# Mutating a nanobody against a DUF1840 protein

The target, a DUF1840 domain-containing protein from Roseateles: MLYCFKSKAAADVIMMADSAEAVLRLMGRDPSPQGILVSAELAGYIQKLEAGVADDEAQFQRAVDEAVAAGQPAPRRQGVTLRQRAWPLRDLMQRSLKEGADVVWGV

The starting binder, a 122-residue nanobody: QVQLVESGGGSVQPGGSLRLSCVVSGYLSSIYFKGWFRQVPGKGLEWVSGIDGLDGKTYYADSVKGRFTISQDNAKNTVYLQMNSLKPEDTAMYYCAASGYDPDVGGFQLYWGKGTQVTVSS

Predicted starting complex, target first:
Amino acid sequence: MLYCFKSKAAADVIMMADSAEAVLRLMGRDPSPQGILVSAELAGYIQKLEAGVADDEAQFQRAVDEAVAAGQPAPRRQGVTLRQRAWPLRDLMQRSLKEGADVVWGV
Amino acid sequence: QVQLVESGGGSVQPGGSLRLSCVVSGYLSSIYFKGWFRQVPGKGLEWVSGIDGLDGKTYYADSVKGRFTISQDNAKNTVYLQMNSLKPEDTAMYYCAASGYDPDVGGFQLYWGKGTQVTVSS
Repeated sequence: MLYCFKSKAAADVIMMADSAEAVLRLMGRDPSPQGILVSAELAGYIQKLEAGVADDEAQFQRAVDEAVAAGQPAPRRQGVTLRQRAWPLRDLMQRSLKEGADVVWGV
Repeated sequence: QVQLVESGGGSVQPGGSLRLSCVVSGYLSSIYFKGWFRQVPGKGLEWVSGIDGLDGKTYYADSVKGRFTISQDNAKNTVYLQMNSLKPEDTAMYYCAASGYDPDVGGFQLYWGKGTQVTVSS
């Protein structure tokens, strides 16, 4: 499954389903094959996305702190982080907000 | 500047196989998507297969699952599409696409190749 996010403000962002759906859920959206992020709402979606990424990073930092306090080796991030997965769509949304453009997919 | 060049297309009988190659040249950092699309004349562009550039997972359209295999060789900056059990319905122009951060432009960009023709007929 593939998502193609389109906006007048920037180049298309193509994401594979696992990444796209994870990022949509951060914004409080249920994944769907079609959708729109209306320009008037983009600031709110960006804020939710950023808060979700920050929470993920805070949870990891707490796991590190707990391991160190217990005298155990600190855990390391494995695989691709949520921040990395969100970056292309976050960039598209920020550019779209600046230009007053909607973000659409599936159409 | 980023360029994508496909090769490996051609004509084959139903049930045959072809291997497409796409060489990516130029600088594209943080590549998050590489993949194949196809277009039959008079129809829209159809996604075929992709690689998530961040974790390397592969994805396939339902119409090609079990018959096509996408792979990559990062040392050669090349993406492959192995196409087996080809059907007349697979006849199309096949395009490679890649997306990532382009520091010369200062943003995320999506680049396309010129395409390579695949024809499946008796």

The site spans the target's strand residues L2, V13, I14 and M16, loop residues A11, D12 and V80, and helical residues D18, S19, Q84, R85, W87, P88, D91 and R95. All structures and binding effects here, however plausible, are computed rather than measured.

Numbering is sequential along each chain, with no antibody scheme applied. Every mutation is in the binder, and each mutant is compared with the parent sequence, the best design so far.

## CDR1 and the target's strands

What do Y32G and L110I do together? Y32 in CDR1 rests on target V13, I14 and P88, and L110 in CDR3 also meets I14.

Prediction: The mutant comes out far behind. I110 still reaches I14, but G32 makes no lasting contact. Losing the ring probably uncovers a nonpolar patch, though neither mutation is isolated.

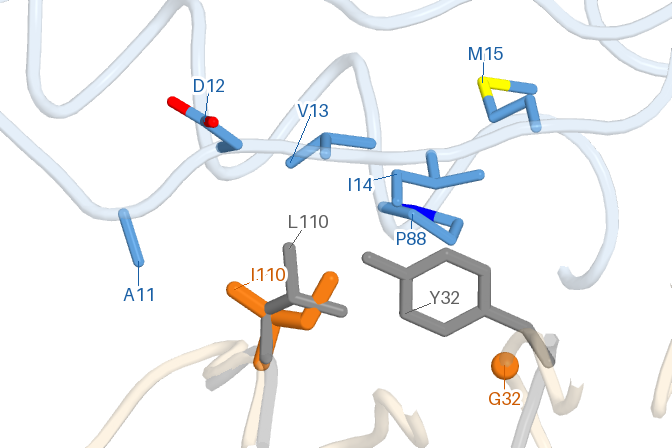
Y32G and L110I near target V13, I14 and P88, with old side chains gray, new ones orange and target residues blue. In every panel, a dashed line is a polar contact in that particular model; some don't hold up in repeat predictions, and the text doesn't count them.

How does S30F with F33D fare? In CDR1, S30 grazes target W87, while F33 lies against target L2, I14 and M16.

Prediction: Binding is much less likely, by the model, which finds no reliable arrangement for the complex. A carboxylate among nonpolar side chains is a plausible cause, but S30F may contribute.

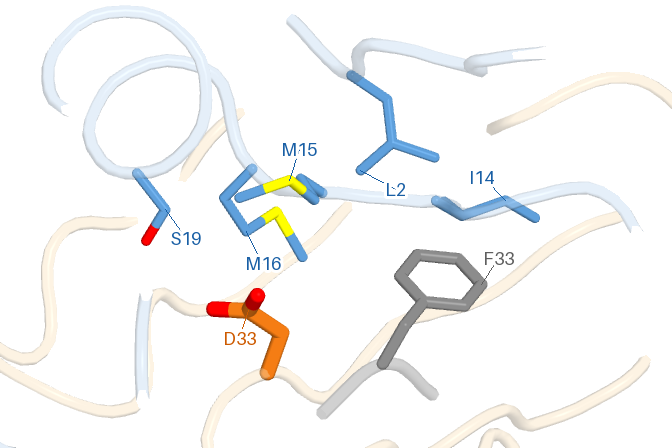
F33D beside target L2, I14 and M16.

What if Y32E alone replaces the ring covering target V13, I14 and P88?

Prediction: The modelled interface deteriorates. E32 retains only P88, suggesting that a flexible, charged side chain covers this greasy surface poorly.

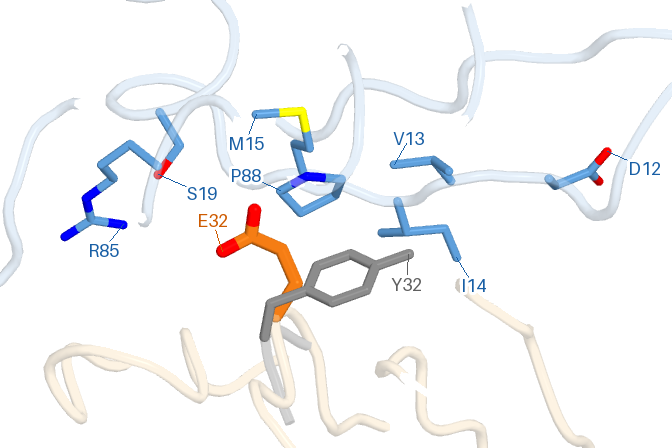
Y32E with target V13, I14 and P88.

What follows from F33L and L54A? F33 contacts target L2, I14 and M16, and L54 in CDR2 leans on target V80 and R85.

Prediction: Predicted binding is sharply reduced, and the binder's placement is uncertain. Both side chains shrink, possibly loosening separate patches at once.

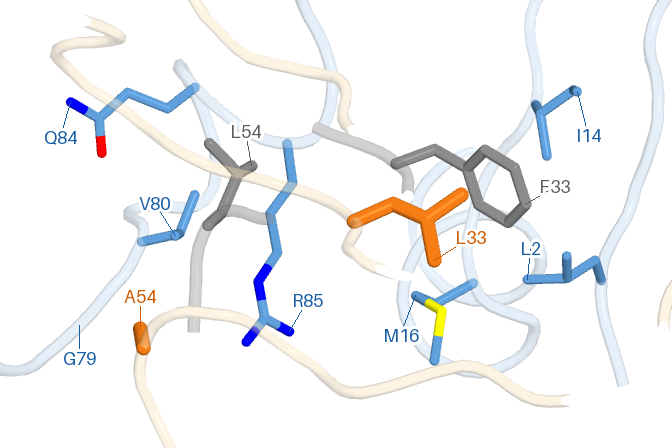
F33L and L54A near target I14, M16, V80 and R85.

## The CDR2 and CDR3 contacts

What about I51G with L110M? I51 in CDR2 has no regular target partner, and L110 touches target I14.

Prediction: The pair is predicted to diminish binding greatly. With no trustworthy pose, contacts cannot explain why, although glycine might remove internal support for CDR2.

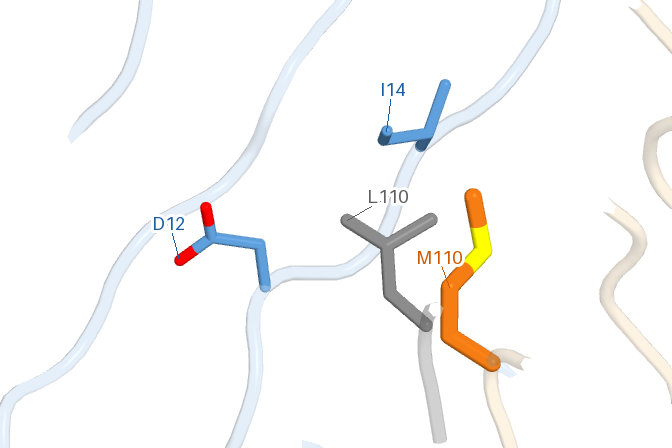
L110M beside target D12 and I14.

How do D55T and Y59N affect CDR2? D55 forms a salt bridge with target R85, while Y59 lies on target M16 and hydrogen-bonds to target D18.

Prediction: This mutant comes out behind. T55 only brushes V80, N59 keeps M16 but loses D18, and binder D52 also loses its salt bridge to R85. Leaving that arginine without its acidic partners probably matters.

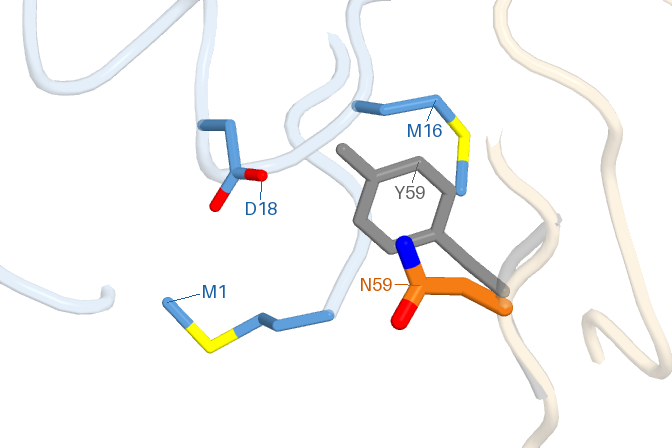
Y59N with target M16 and D18.

What happens with F108W and Q109Y in CDR3? F108 sits against target W87, P88 and D91, and Q109 skims target A11.

Prediction: The mutant is far less likely to bind, by the model, and has no dependable pose. Either larger side chain could crowd the interface.

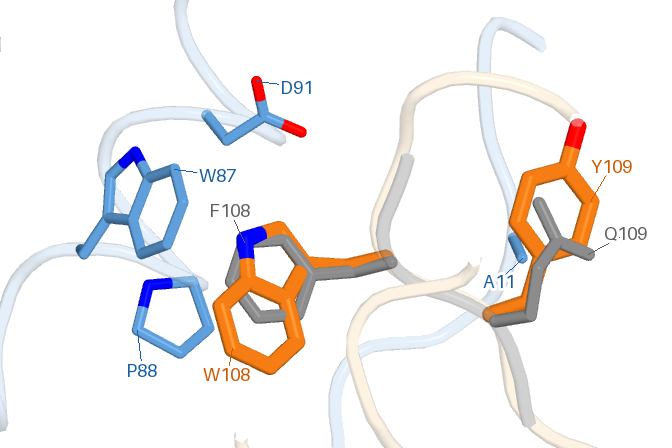
F108W and Q109Y near target A11, W87, P88 and D91.

## Position 33 and its surroundings

What does F33I do alongside Y59H? F33 touches target L2, I14 and M16, and Y59 touches M16 and bonds to target D18.

Prediction: Predicted binding is essentially unchanged. Both new residues contact only M16, and binder Y32 loses target V13. The contacts do not explain this tolerance, but it suggests that the D18 hydrogen bond is dispensable here.

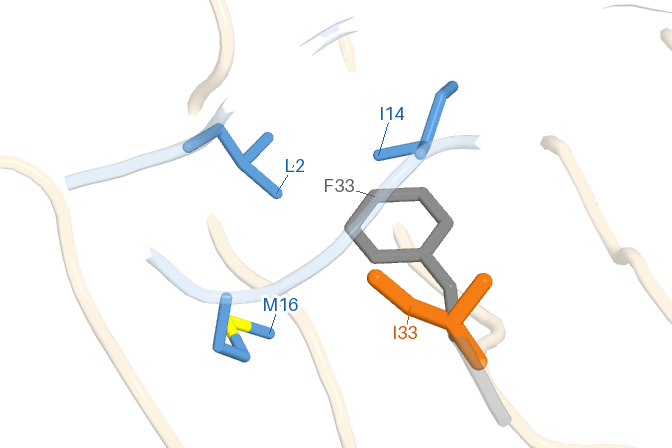
F33I with target L2, I14 and M16.

And if F33I, at that same strand patch, accompanies L54F, replacing the leucine on target V80 and R85?

Prediction: The modelled interface deteriorates. I33 contacts I14 and M16, F54 trades R85 for target Q84, and binder S30 settles against target W87. Since F33I is tolerated with Y59H, suspicion falls on the bulkier F54, without proof.

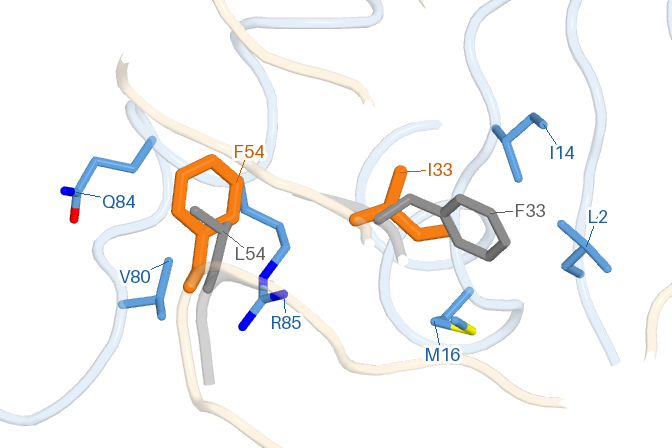
F33I and L54F near target I14, M16, V80, Q84 and R85.

What does S30T do where serine just grazes target W87?

Prediction: Binding is about as likely as before, by the model. T30 is equally marginal, so its extra methyl group seems to find little to grip.

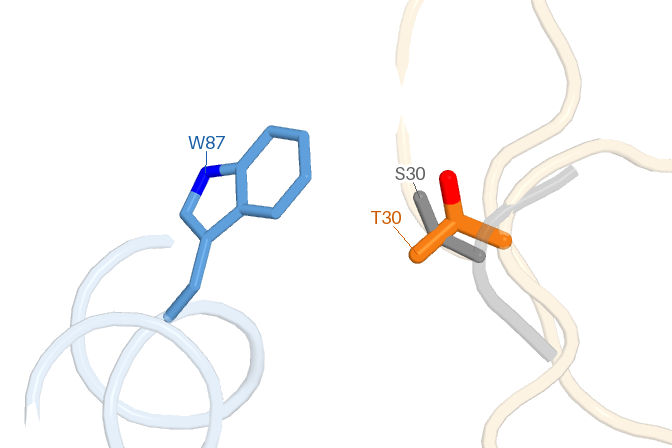
S30T beside target W87.

How do F33E and F108Y fare? The old rings meet target L2, I14 and M16, and target W87, P88 and D91, respectively.

Prediction: They come out well behind, with no convincing bound arrangement. As with F33D, charge on the nonpolar strand patch is a likely problem, though the added hydroxyl at 108 cannot be cleared.

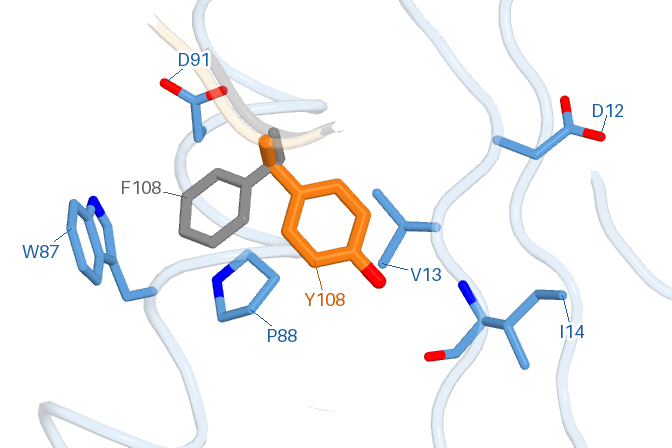
F108Y near target W87, P88 and D91, with the mutant laid onto the earlier design's pose.

## The helical face

What comes of D52L with F108W? D52 touches target M16, hydrogen-bonds to S19 and pairs with R85, while F108 lies on target W87, P88 and D91.

Prediction: Predicted binding is greatly reduced, and the pose is unresolved. Leucine cannot supply aspartate's polar bonds, and tryptophan may be too large, so either could be responsible.

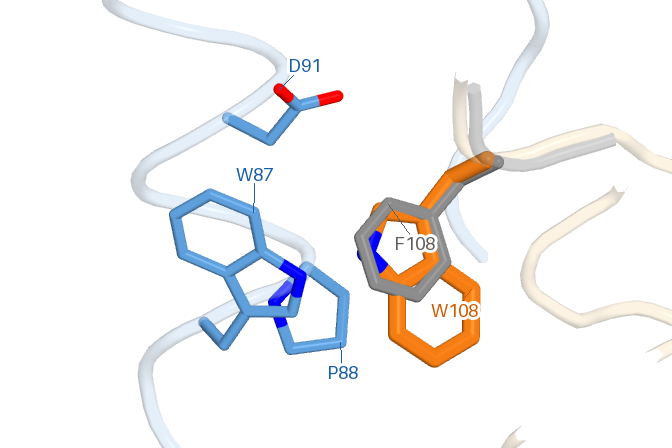
F108W with target W87, P88 and D91.

What does Y101Q do to the CDR3 contact with target W87?

Prediction: The mutant is roughly level with the parent sequence. Q101 still lies against W87, so a ring seems unnecessary here. Elsewhere, binder L54 gains target Q84, and binder F108 takes over target V13 from Y32 while losing target D91.

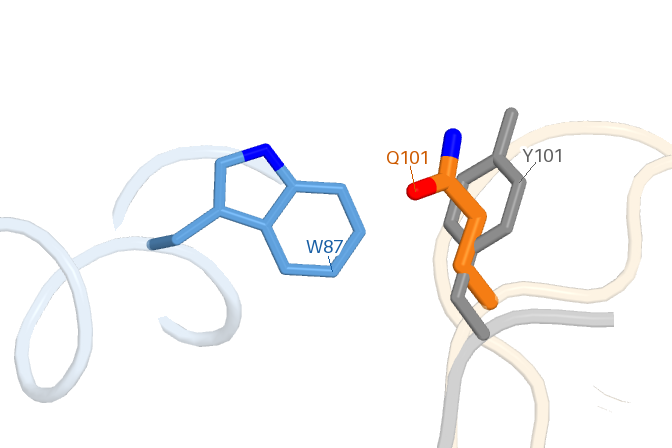
Y101Q beside target W87.

What about S30N with G107Q? S30 only brushes target W87, as G107 in CDR3 does target R95.

Prediction: The modelled interface improves, and this becomes the parent sequence. N30 now rests against W87 and Q107 against R95. Longer polar side chains plausibly close gaps at the rim while staying hydrated, though their separate contributions are unknown.

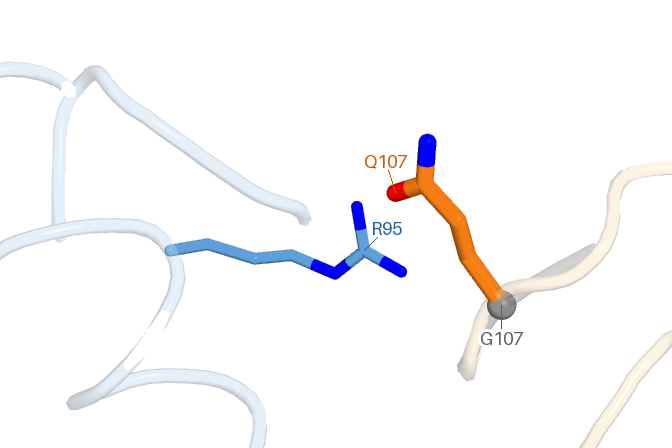
G107Q beside target R95.

## The strand edge and nearby rings

What can G53A in CDR2 and S99N in CDR3 do, when neither old residue steadily touches the target?

Prediction: The pair comes out ahead, and both mutations are carried forward. A53 still makes no lasting contact, but N99 hydrogen-bonds to the backbone of target D12 and I14. An amide suits exposed backbone groups and may explain the gain, though alanine could also stiffen CDR2.

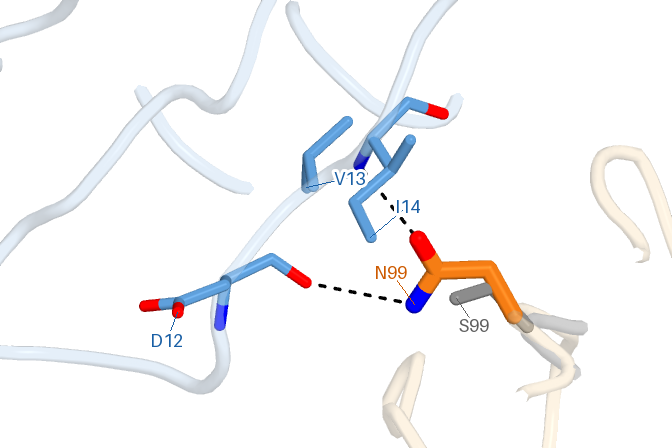
S99N with target D12, V13 and I14.

What does F33L do by itself? In this parent sequence, F33 contacts target I14 and M16.

Prediction: The mutant is much less likely to bind, by the model. L33 keeps both partners, so the contacts leave the drop unexplained. Isoleucine is tolerated in one earlier pairing, hinting that exact shape matters beyond hydrophobicity.

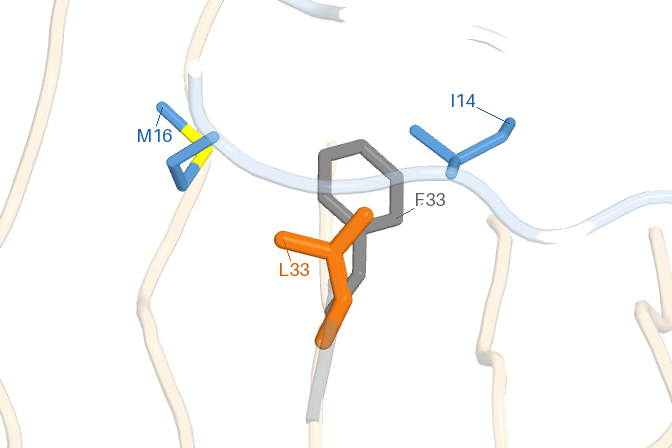
F33L beside target I14 and M16.

What happens when Y32F removes the hydroxyl from the ring now resting on target V13 and P88?

Prediction: Predicted binding is improved, and F32 joins the parent sequence. It keeps both partners, while binder F33 gains target L2, L110 gains target D12, and framework W47 loses target M1. Taken with Y32G and Y32E, this suggests that the patch favors a ring without a polar tip.

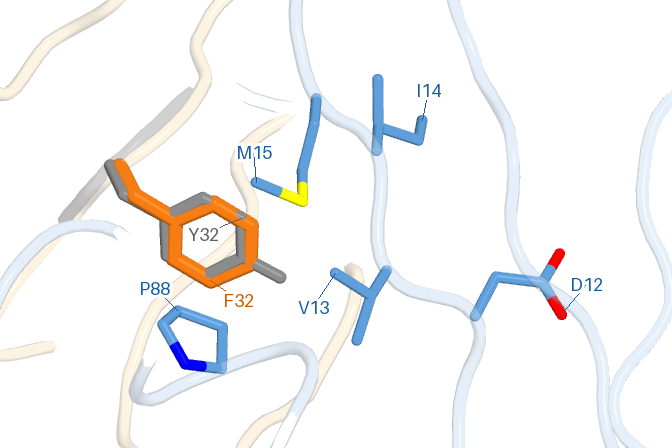
Y32F with target V13 and P88.

How do F33W and N99Y fare? F33 covers target L2, I14 and M16, and N99 bonds to the backbone of target D12 and I14.

Prediction: The modelled interface deteriorates badly. W33 keeps the old partners, Y99 lies on target V13 and I14, and both bond to I14's backbone, but the D12 bond disappears. Among other shifts, binder F32 loses V13, W47 loses M16 and L54 loses target R85. The bulky rings may displace their neighbors despite making contacts themselves.

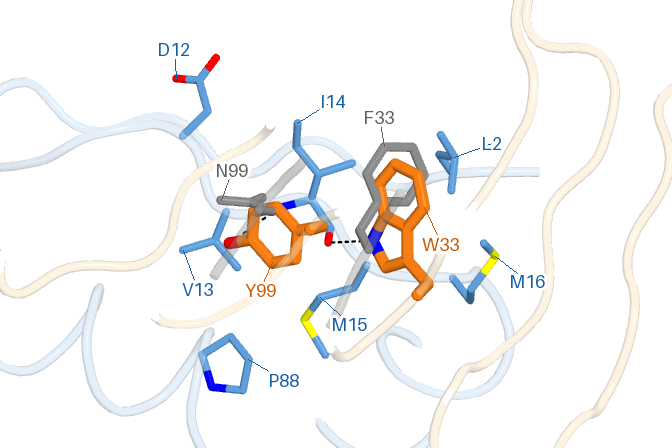
F33W and N99Y near target L2, D12, I14 and M16.

What does F108L do where the ring meets target W87, P88 and D91?

Prediction: Predicted binding is about unchanged, so the parent sequence stays. L108 keeps the same partners, while binder W47 regains target M1 and L54 loses target R85. A medium-sized nonpolar side chain apparently suffices.

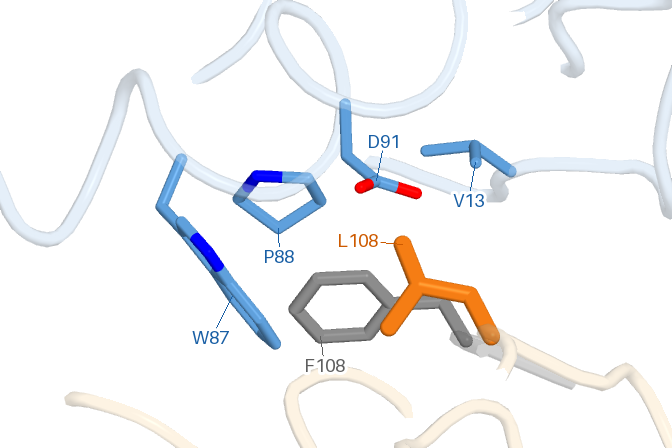
F108L with target W87, P88 and D91.

## What this target wants

The best design carries S30N, Y32F, G53A, S99N and G107Q. It comes out far ahead of the start in the prediction, with a confidently modelled interface.

Its sequence: QVQLVESGGGSVQPGGSLRLSCVVSGYLSNIFFKGWFRQVPGKGLEWVSGIDALDGKTYYADSVKGRFTISQDNAKNTVYLQMNSLKPEDTAMYYCAANGYDPDVGQFQLYWGKGTQVTVSS

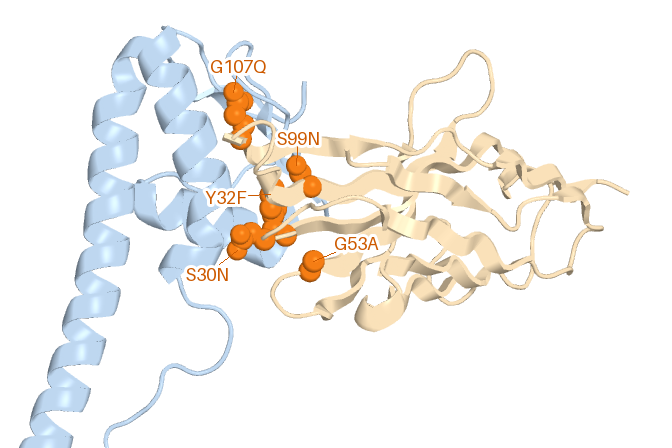
The final complex, with the target pale blue, the binder pale orange and side chains that differ from the start as orange spheres.

The predictions favor a close-fitting nonpolar center: binder F32 on target V13 and P88, and F33 on target L2, I14 and M16, supported by framework F37 and W47 and by L110. Position 108 takes phenylalanine or leucine against target W87 and P88.

Around that center, they favor matched polar groups: binder D52 and D55 facing target R85, an asparagine at 99 reaching the backbone of target D12 and I14, and amides at 30 and 107 against target W87 and R95. Evidence for these comes from paired mutations.

They disfavor stripping the ring from 32, acids at 32 or 33, and leucine at 33. Mutants that replace L54, remove the acids facing R85, or put tryptophan at 33 or 108 also fall behind in the prediction, though always alongside another mutation.